A minibinder against a bacterial response regulatory domain

The starting design is an 81-residue minibinder directed at a response regulatory domain-containing protein from Bdellovibrionales bacterium GWA2_49_15. Every structure and effect described here comes from a computed prediction of the complex, not from measurement.

Target sequence: MAKLLFIDDDPDVHNLYGSFLRRRLHCQNISKYNRNSVTACENGPQAMALLKENPNFDLIVCDYCIPLKNGGDVWKYVRAHNPEIPFVLFTSQSLEELPEFDASFHGAGNVWLKKPAPPEKLLQIINSLLSEKTTSIFMS

Starting design: MSISARALFELAVEFAPESDVLSLFRVVLGPGFNPETSTERLTEAQARQLGRYVAQLIGVDDPELAERFRRANERFVAEEN

Structure prediction before any mutation:
């Protein structure tokens, strides 16, 4: 079962992308992830608390501009405590504006995707990162 | 070429649940989008972008309906100024 943490303060983003992912991941048989879940989260402190209490998340989707502690702070926490969890930075910010997400971010098998994006593109990235056979992050 | 965001919204809700379409339009156009009051005008590129996203939402459960929407959206965009 794949457990996704989706961090964004915009309820319309959760309704659009979260709903899409719950339906498509459930319908698409990712061989070992037949019963998937998407946990919605609205700010950095909530995300860190969830990760601390529930270390079994398989993938994180995180916006940069979220309240209290931003996506860079969440990334620093993940890098320090759960570095094995793939991290998708899904944000309207351009990557060159976000120095926290340097070559070590990309080299660890993580991905930046600019909002808004086609919902199927987000799904493709998630499926690629959850697959044990393929990591396609360097193939842009 | 100036395309009414409200008119495109009205087309999209014929094919997809209104709440899904509303969330999509707010994500792409901004949280202030209101289909009852919007006077927002879109470029051809923006209207096609919204149409692609709506079609992807529909296509999860109904690929044939998604294709009918894609054709309706293209016709709508081509006929609007």
């Amino acid at each position: 079962m794949a457990k996704l943490l989706f961090i964004d303060d915009d309820p319309d983003v959760h309704n659009l992308y979260g709903s899409f992912l719950r339906r498509r991941l459930h319908c698409q048989n990712i061989s070992k992830y037949n019963r998937n879940s998407v946990t919605a989260c609205e700010n950095g402190p909530q995300a860190m608390a969830l990760l601390k209490e529930n270390p079994n998340f398989d993938l994180i989707v995180c916006d940069y501009c979220i309240p209290l502690k931003n996506g860079g702070d969440v990334w620093k926490y993940v890098r320090a405590h759960n570095p094995e969890i793939p991290f998708v930075l899904f944000t309207s910010q351009s990557l060159e504006e976000l120095p926290e997400f340097d070559a070590s971010f990309h080299g660890a098998g993580n991905v930046w995707l600019k909002k808004p994006a086609p919902p199927e593109k987000l799904l493709q990235i998630i499926n690629s990162l959850l697959s044990e056979k393929t990591t396609s992050i360097f193939m842009s | 070429m100036s395309i009414s965001a409200r008119a495109l919204f009205e087309l999209a809700v014929e094919f997809a649940p209104e709440s899904d379409v509303l969330s999509l339009f707010r994500v792409v156009l901004g949280p202030g989008f209101n289909p009852e009051t919007s006077t927002e005008r879109l470029t051809e590129a923006q209207a096609r972008q919204l149409g692609r996203y709506v079609a992807q939402l529909i296509g999860v459960d109904d690929p044939e309906l998604a294709e009918r929407f894609r054709r309706a959206n293209e016709r709508f965009v081509a006929e609007e100024n």

The binder meets the target with its second and third helices. From the second, Ser23, Leu24, Arg26 and Val27 lie along a target helix bearing Asp12, Val13, Asn15 and Leu16. From the third, Leu57 also touches target Leu16, while Val60 and Asp61 sit further along that helix, near Phe20, Arg23 and Arg24. Binder Tyr53 and Gln56 cover the target stretch from Ala117 to Glu120. All edits are to the binder, each mutant being made from the best design so far.

1. Val27 to Met and Gln56 to Tyr. Val27 nestles against target Asp12, Val13 and Leu16, and Gln56 hydrogen-bonds to the backbone of target Glu120. For this mutant, predicted association is disfavored relative to the starting design. No reliable pose emerges. Both side chains grow, so crowding is a possible cause, as is loss of the glutamine's amide.

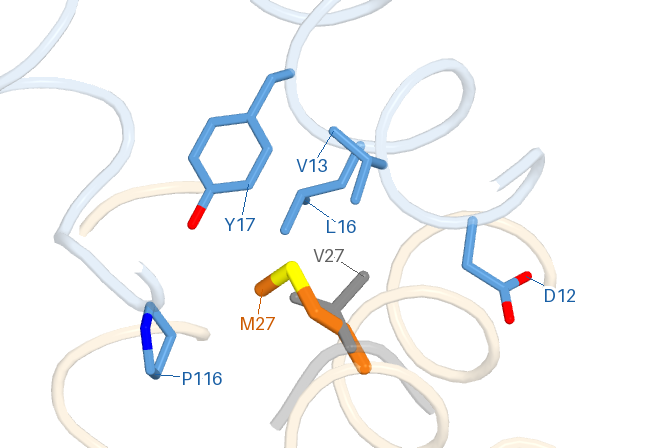
Val27 to Met near target Asp12, Val13 and Leu16, with the old side chain gray, the new one orange and target residues blue. Dashes in these pictures mark polar contacts in a single prediction; the description keeps to bonds found in a majority of the models.

2. Val60 to Leu and Asp61 to Ser. Val60 rests on target Phe20, Arg23 and Arg24, and Asp61 forms a salt bridge with that Arg23. Together, the edits are predicted to impair binding. The mutant's placement is uncertain. Uncharged serine cannot form the salt bridge, a plausible cost, though the leucine may contribute.

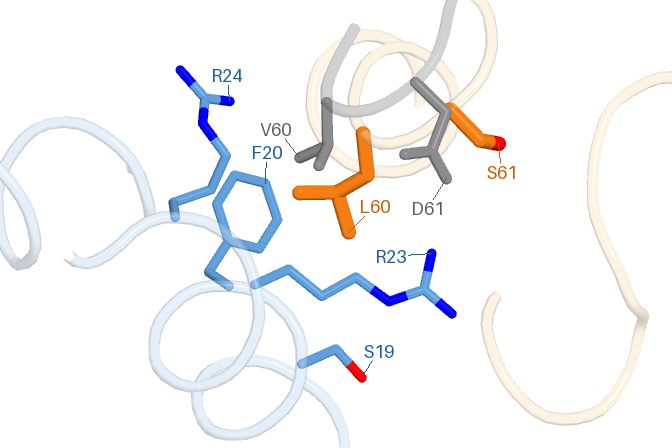
Val60 to Leu and Asp61 to Ser, with target Phe20, Arg23 and Arg24.

3. Ser4 to Asp and Asn81 to Gln. These loop residues, near the two ends of the binder, have no lasting contact with the target. The computed outcome is positive for binding, and both edits are carried forward. Neither new residue engages the target, so the contacts do not explain the gain.

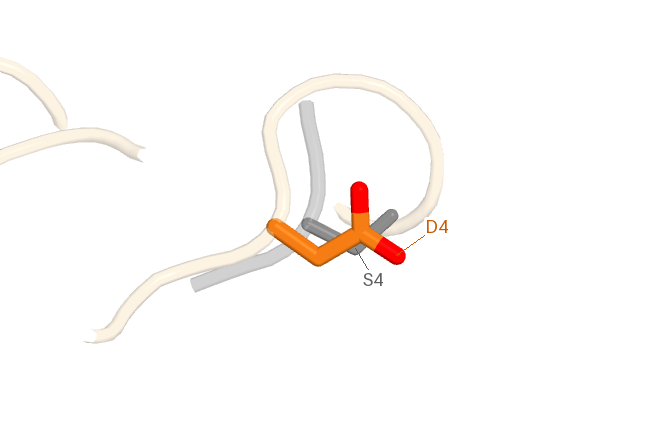
Ser4 to Asp, with no target residue near enough to draw.

4. Val27 to Leu and Arg70 to Glu. Val27 sits against target Asp12, Val13 and Leu16, whereas Arg70, in the fourth helix, has no regular target partner. Predicted affinity is compromised relative to the best design so far. The model finds no dependable pose. Leucine may fit less well than the shorter valine, but the charge reversal could also matter.

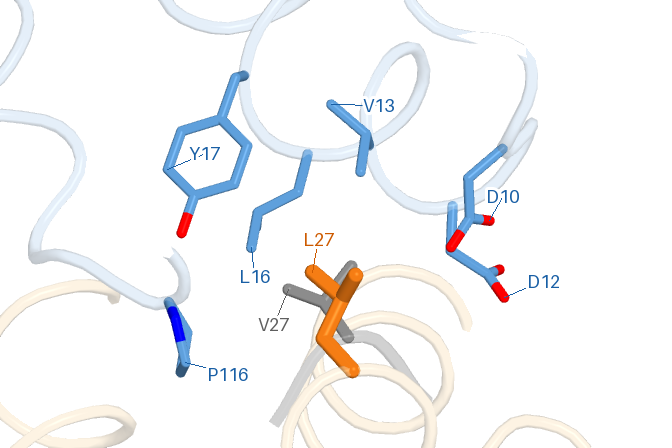
Val27 to Leu beside target Asp12, Val13, Leu16 and Tyr17.

5. Val27 to Leu and Tyr53 to Arg. Val27 touches target Asp12, Val13 and Leu16, and the Tyr53 ring lies over target Ala117, Pro118 and Pro119. The modelled grip on the target loosens sharply. The pose is unresolved. The same leucine costs less in the previous mutant, which casts suspicion on Arg53: a flexible, charged chain is probably a poor substitute for an aromatic face against proline rings.

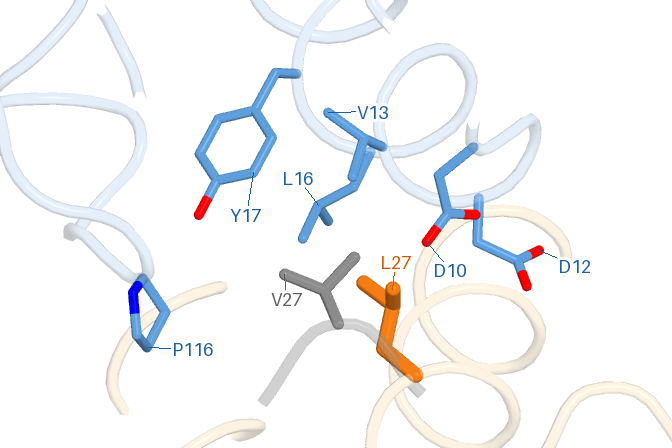
Val27 to Leu, shown with target Asp12, Val13, Leu16 and Pro116.

6. Arg26 to His and Val60 to Thr. Arg26 leans on target Asp12, and Val60 on target Phe20, Arg23 and Arg24. Predicted association is strongly disfavored relative to the best design so far. No trustworthy arrangement is found. Histidine gives up length and most of the positive charge beside an acid, while threonine puts a hydroxyl beside a phenyl ring. Either could be responsible.

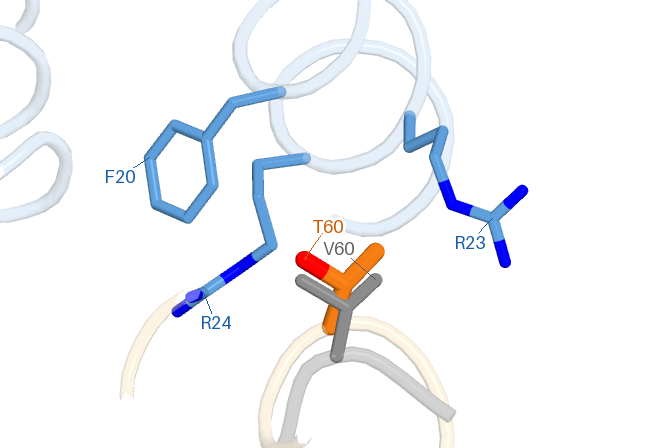
Val60 to Thr next to target Phe20, Arg23 and Arg24.

7. Thr39 to Asp and Arg52 to Glu. Thr39 is in a loop and Arg52 in the third helix, and neither holds a contact with the target. These edits are predicted to improve binding greatly, and the mutant becomes the best design so far. The new acids also stay clear of the target, but binder Leu57 now reaches target Phe20. An indirect adjustment of the third helix may be at work, though it cannot be assigned to either edit.

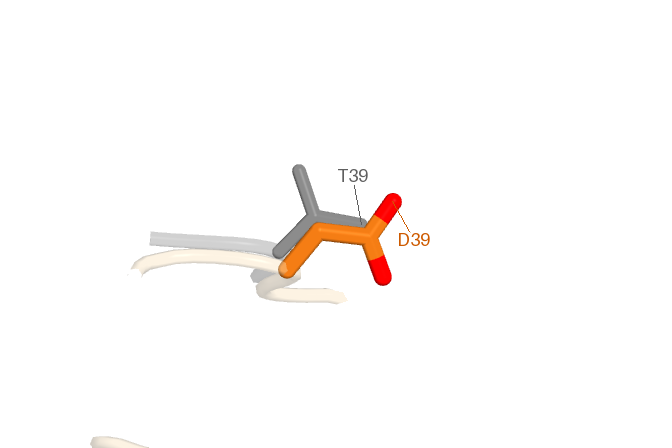
Thr39 to Asp, with no target residue within drawing range.

8. Asn34 to Arg and Val54 to His. Neither Asn34, in a loop, nor Val54, next to Tyr53 in the third helix, touches the target consistently. The computed outcome is strongly positive for binding, and both edits are kept. The new residues make no persistent contact themselves. Elsewhere, binder Tyr53 extends onto target Pro116 and binder Leu57 onto target Pro119, while a backbone hydrogen bond from binder Ser19 to target Asn15 disappears. Closer seating against the prolines may outweigh that loss.

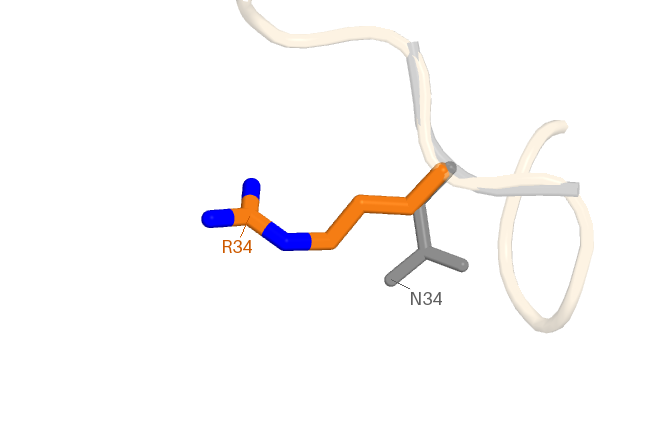
Asn34 to Arg, with no target residue close enough to appear.

9. Ser23 to Asp and Tyr53 to Asp. Ser23 hydrogen-bonds to target Asp12 and Asn15. Tyr53 now covers target Pro116 through Pro119 and hydrogen-bonds to the Pro116 backbone. Predicted affinity is severely compromised. The mutant has no well-defined pose. Its Asp23 would likely repel target Asp12, and its Asp53 would leave the prolines largely uncovered.

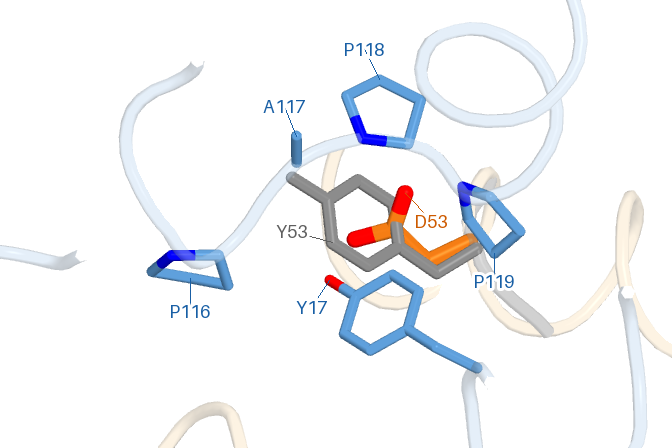
Tyr53 to Asp, laid onto the earlier design's pose, with target Tyr17 and Pro116 through Pro119.

10. Ser23 to Asn and Gln56 to Lys. Ser23 bonds to target Asp12 and Asn15, and Gln56 to the backbone of target Glu120. The grip on the target is predicted to loosen greatly. The docking is too uncertain to read. Asparagine may be too large for the serine's place, and lysine, despite a charge complementary to glutamate, cannot reproduce an amide's hydrogen bonding.

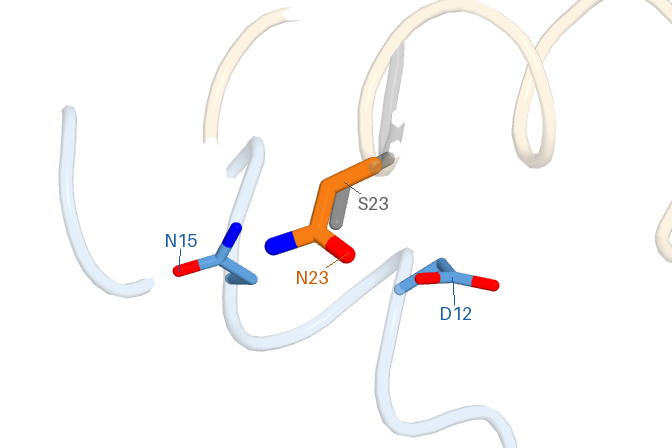
Ser23 to Asn, laid onto the earlier design's pose, beside target Asp12 and Asn15.

11. Arg26 to Lys and Val27 to Ser. Both original residues touch target Asp12, and Val27 also meets target Val13 and Leu16. For this mutant, computed association is heavily disfavored relative to the best design so far. No convincing pose results. Lysine preserves the charge but not arginine's flat guanidinium group, and serine removes nonpolar surface from a nonpolar patch. Their effects cannot be separated.

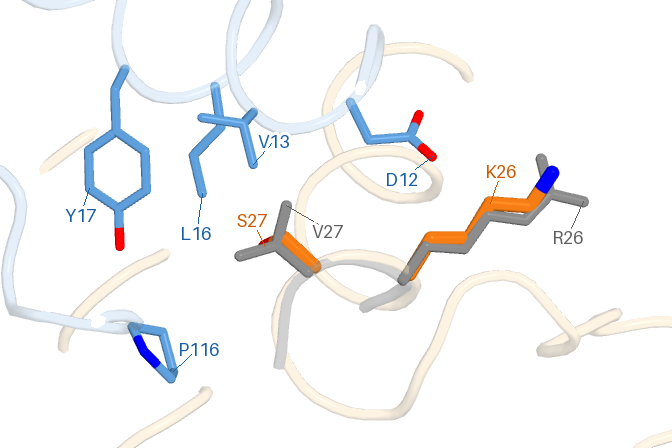
Arg26 to Lys and Val27 to Ser, laid onto the earlier design's pose, with target Asp12, Val13 and Leu16.

12. Val28 to Phe and Val60 to Pro. Val28 only grazes target Pro116, while Val60 lies against target Phe20, Arg23 and Arg24. The pair is predicted to impair binding severely. Phe28 still just brushes Pro116. Pro60 keeps Phe20 and Arg24 but loses Arg23, and binder Gln56 picks up target Pro119. Proline lacks the backbone NH that a helix relies on and may distort the third helix, although the bulky Phe28 could share the blame.

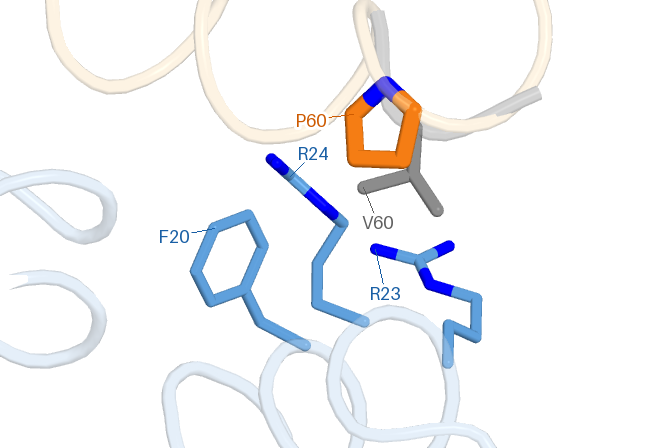
Val60 to Pro, with target Phe20, Arg23 and Arg24.

13. Tyr53 to Arg and Gln56 to Met. Tyr53 spans target Pro116 through Pro119 and Gln56 meets target Glu120, each hydrogen-bonding to the target backbone. The computed outcome is strongly negative for binding. The model cannot place this mutant with confidence. Removing both the ring and the amide probably weakens the hold on this whole stretch.

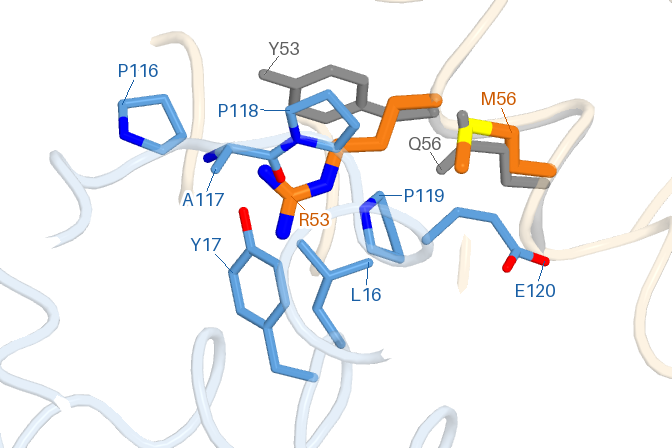
Tyr53 to Arg and Gln56 to Met, laid onto the earlier design's pose, with target Pro116 through Glu120.

14. Gln56 to Val and Val60 to Leu. Gln56 bonds to the backbone of target Glu120, and Val60 contacts target Phe20, Arg23 and Arg24. Predicted affinity is compromised relative to the best design so far. Val56 touches Phe20 and Glu120 without the hydrogen bond, and Leu60 retains the valine's partners. Binder Tyr53 loses both its bond and its packing with target Pro116, and binder Leu57 leaves target Pro119. The third helix appears to sit less closely against the prolines.

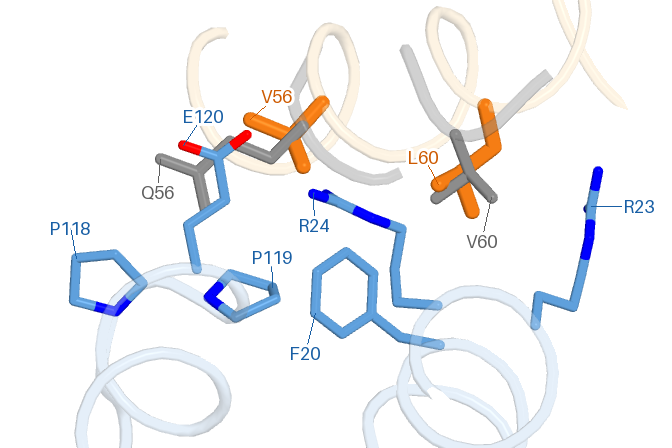
Gln56 to Val and Val60 to Leu, with target Phe20, Arg23, Arg24 and Glu120.

15. Asp20 to Glu and Tyr53 to Trp. Asp20 skims target Asn15, and Tyr53 covers target Pro116 through Pro119 while bonding to the Pro116 backbone. The modelled grip loosens. Glu20 lightly touches Asn15 and target Arg23, and the backbone bond from binder Ser19 to Asn15 returns. Trp53 covers the same stretch as tyrosine but lacks its hydrogen bond, suggesting that the hydroxyl matters along with the ring.

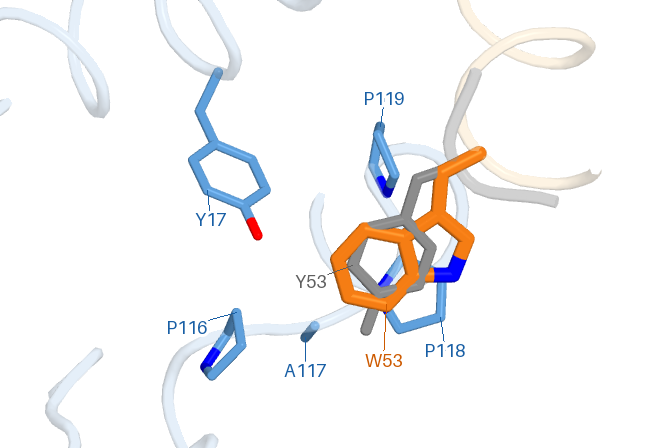
Tyr53 to Trp, with target Tyr17 and Pro116 through Pro119.

16. Val27 to Tyr and Val60 to Arg. Val27 faces target Asp12, Val13 and Leu16, and Val60 faces target Phe20, Arg23 and Arg24. Predicted association is strongly disfavored relative to the best design so far. No credible pose is obtained. Tyrosine is probably too bulky for its site, and the new arginine would bring positive charge up against the target's own arginines.

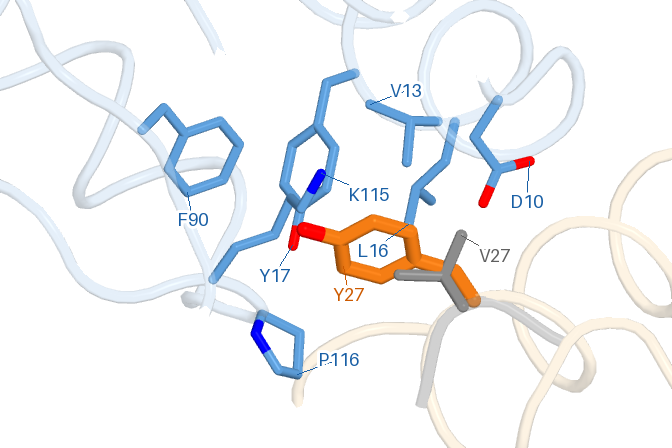
Val27 to Tyr, laid onto the earlier design's pose, with target Val13, Leu16, Tyr17 and Pro116.

17. Asp20 to Glu and Val27 to Leu. Asp20 makes glancing contact with target Asn15, and Val27 fits against target Asp12, Val13 and Leu16. These edits are predicted to impair binding. Yet Glu20 forms a salt bridge with target Arg23, and Leu27 adds target Tyr17 to the valine's partners. Binder Ser19 also bonds to Asn15 through its backbone, and binder Gln56 reaches target Pro119. These contacts do not explain the decline, though it matches the other mutants carrying Leu27.

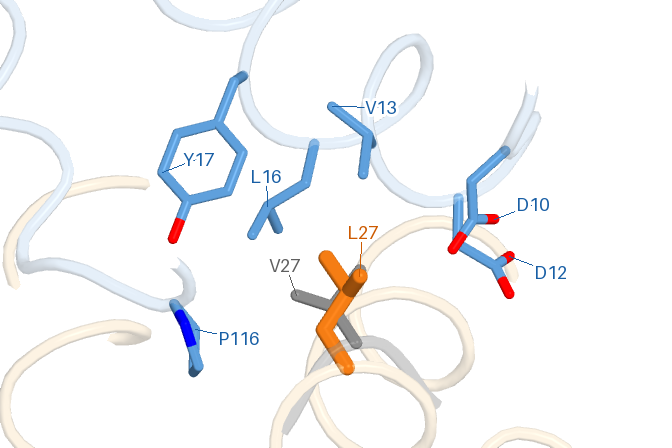
Val27 to Leu among target Asp12, Val13, Leu16 and Tyr17.

18. Asp20 to Asn and Leu24 to Phe. Asp20 lies just within reach of target Asn15, and Leu24 rests on target Leu16. The computed outcome is strongly negative for binding. Asn20 has no stable contact, while Phe24 still meets Leu16. So small a change in contacts leaves the result unexplained, although a poorly fitting ring or the lost negative charge might contribute.

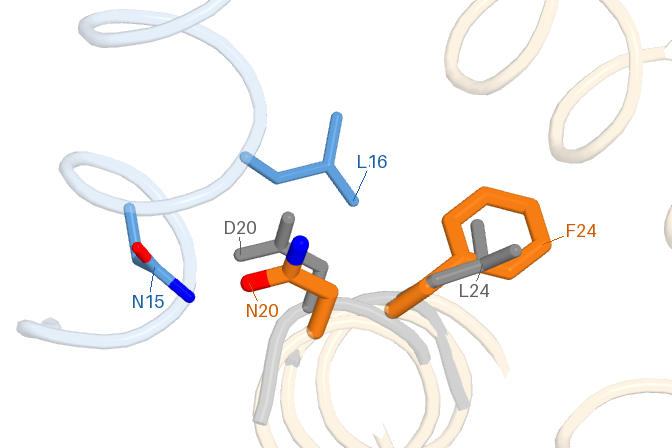
Asp20 to Asn and Leu24 to Phe, with target Asn15 and Leu16.

The best design overall is mutant 8, predicted to bind far better than the start and modelled with a confident interface. It carries Ser4 to Asp, Asn34 to Arg, Thr39 to Asp, Arg52 to Glu, Val54 to His and Asn81 to Gln.

Final design: MSIDARALFELAVEFAPESDVLSLFRVVLGPGFRPETSDERLTEAQARQLGEYHAQLIGVDDPELAERFRRANERFVAEEQ

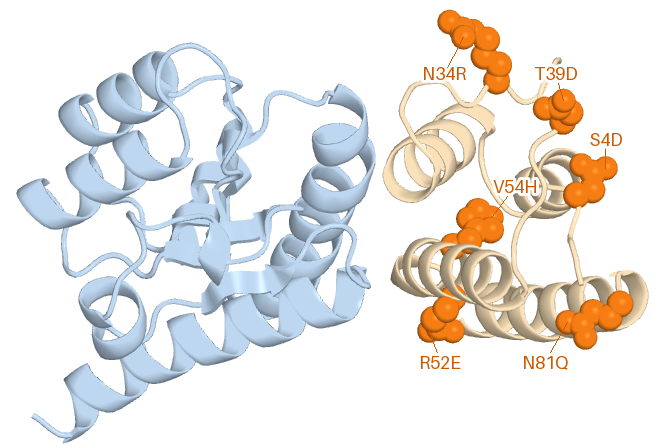
The final complex, with the target pale blue, the binder pale orange and the side chains that differ from the start as orange spheres.

Because the edits come in pairs, preferences at single positions are inferences. On the target helix, the predictions favor compact nonpolar binder residues: Leu24, Val27 and Leu57 around target Leu16, and Leu57 and Val60 against target Phe20. At the polar margins, they favor a small hydroxyl, binder Ser23, for target Asp12 and Asn15, binder Arg26 beside Asp12, and an acid, binder Asp61, for target Arg23. Along target Pro116 through Glu120, they favor side chains that both pack and hydrogen-bond to backbone, as the ring and hydroxyl of binder Tyr53 and the amide of binder Gln56 do.

The predictions weigh against larger or polar replacements for binder Val27 and Val60, proline in the third helix, a charged residue at binder position 53, and like charges facing target Asp12 or Arg23. Added contacts alone do not assure a better prediction. Every predicted gain comes from edits outside the direct interface, the largest accompanied by broader packing from residues already in place.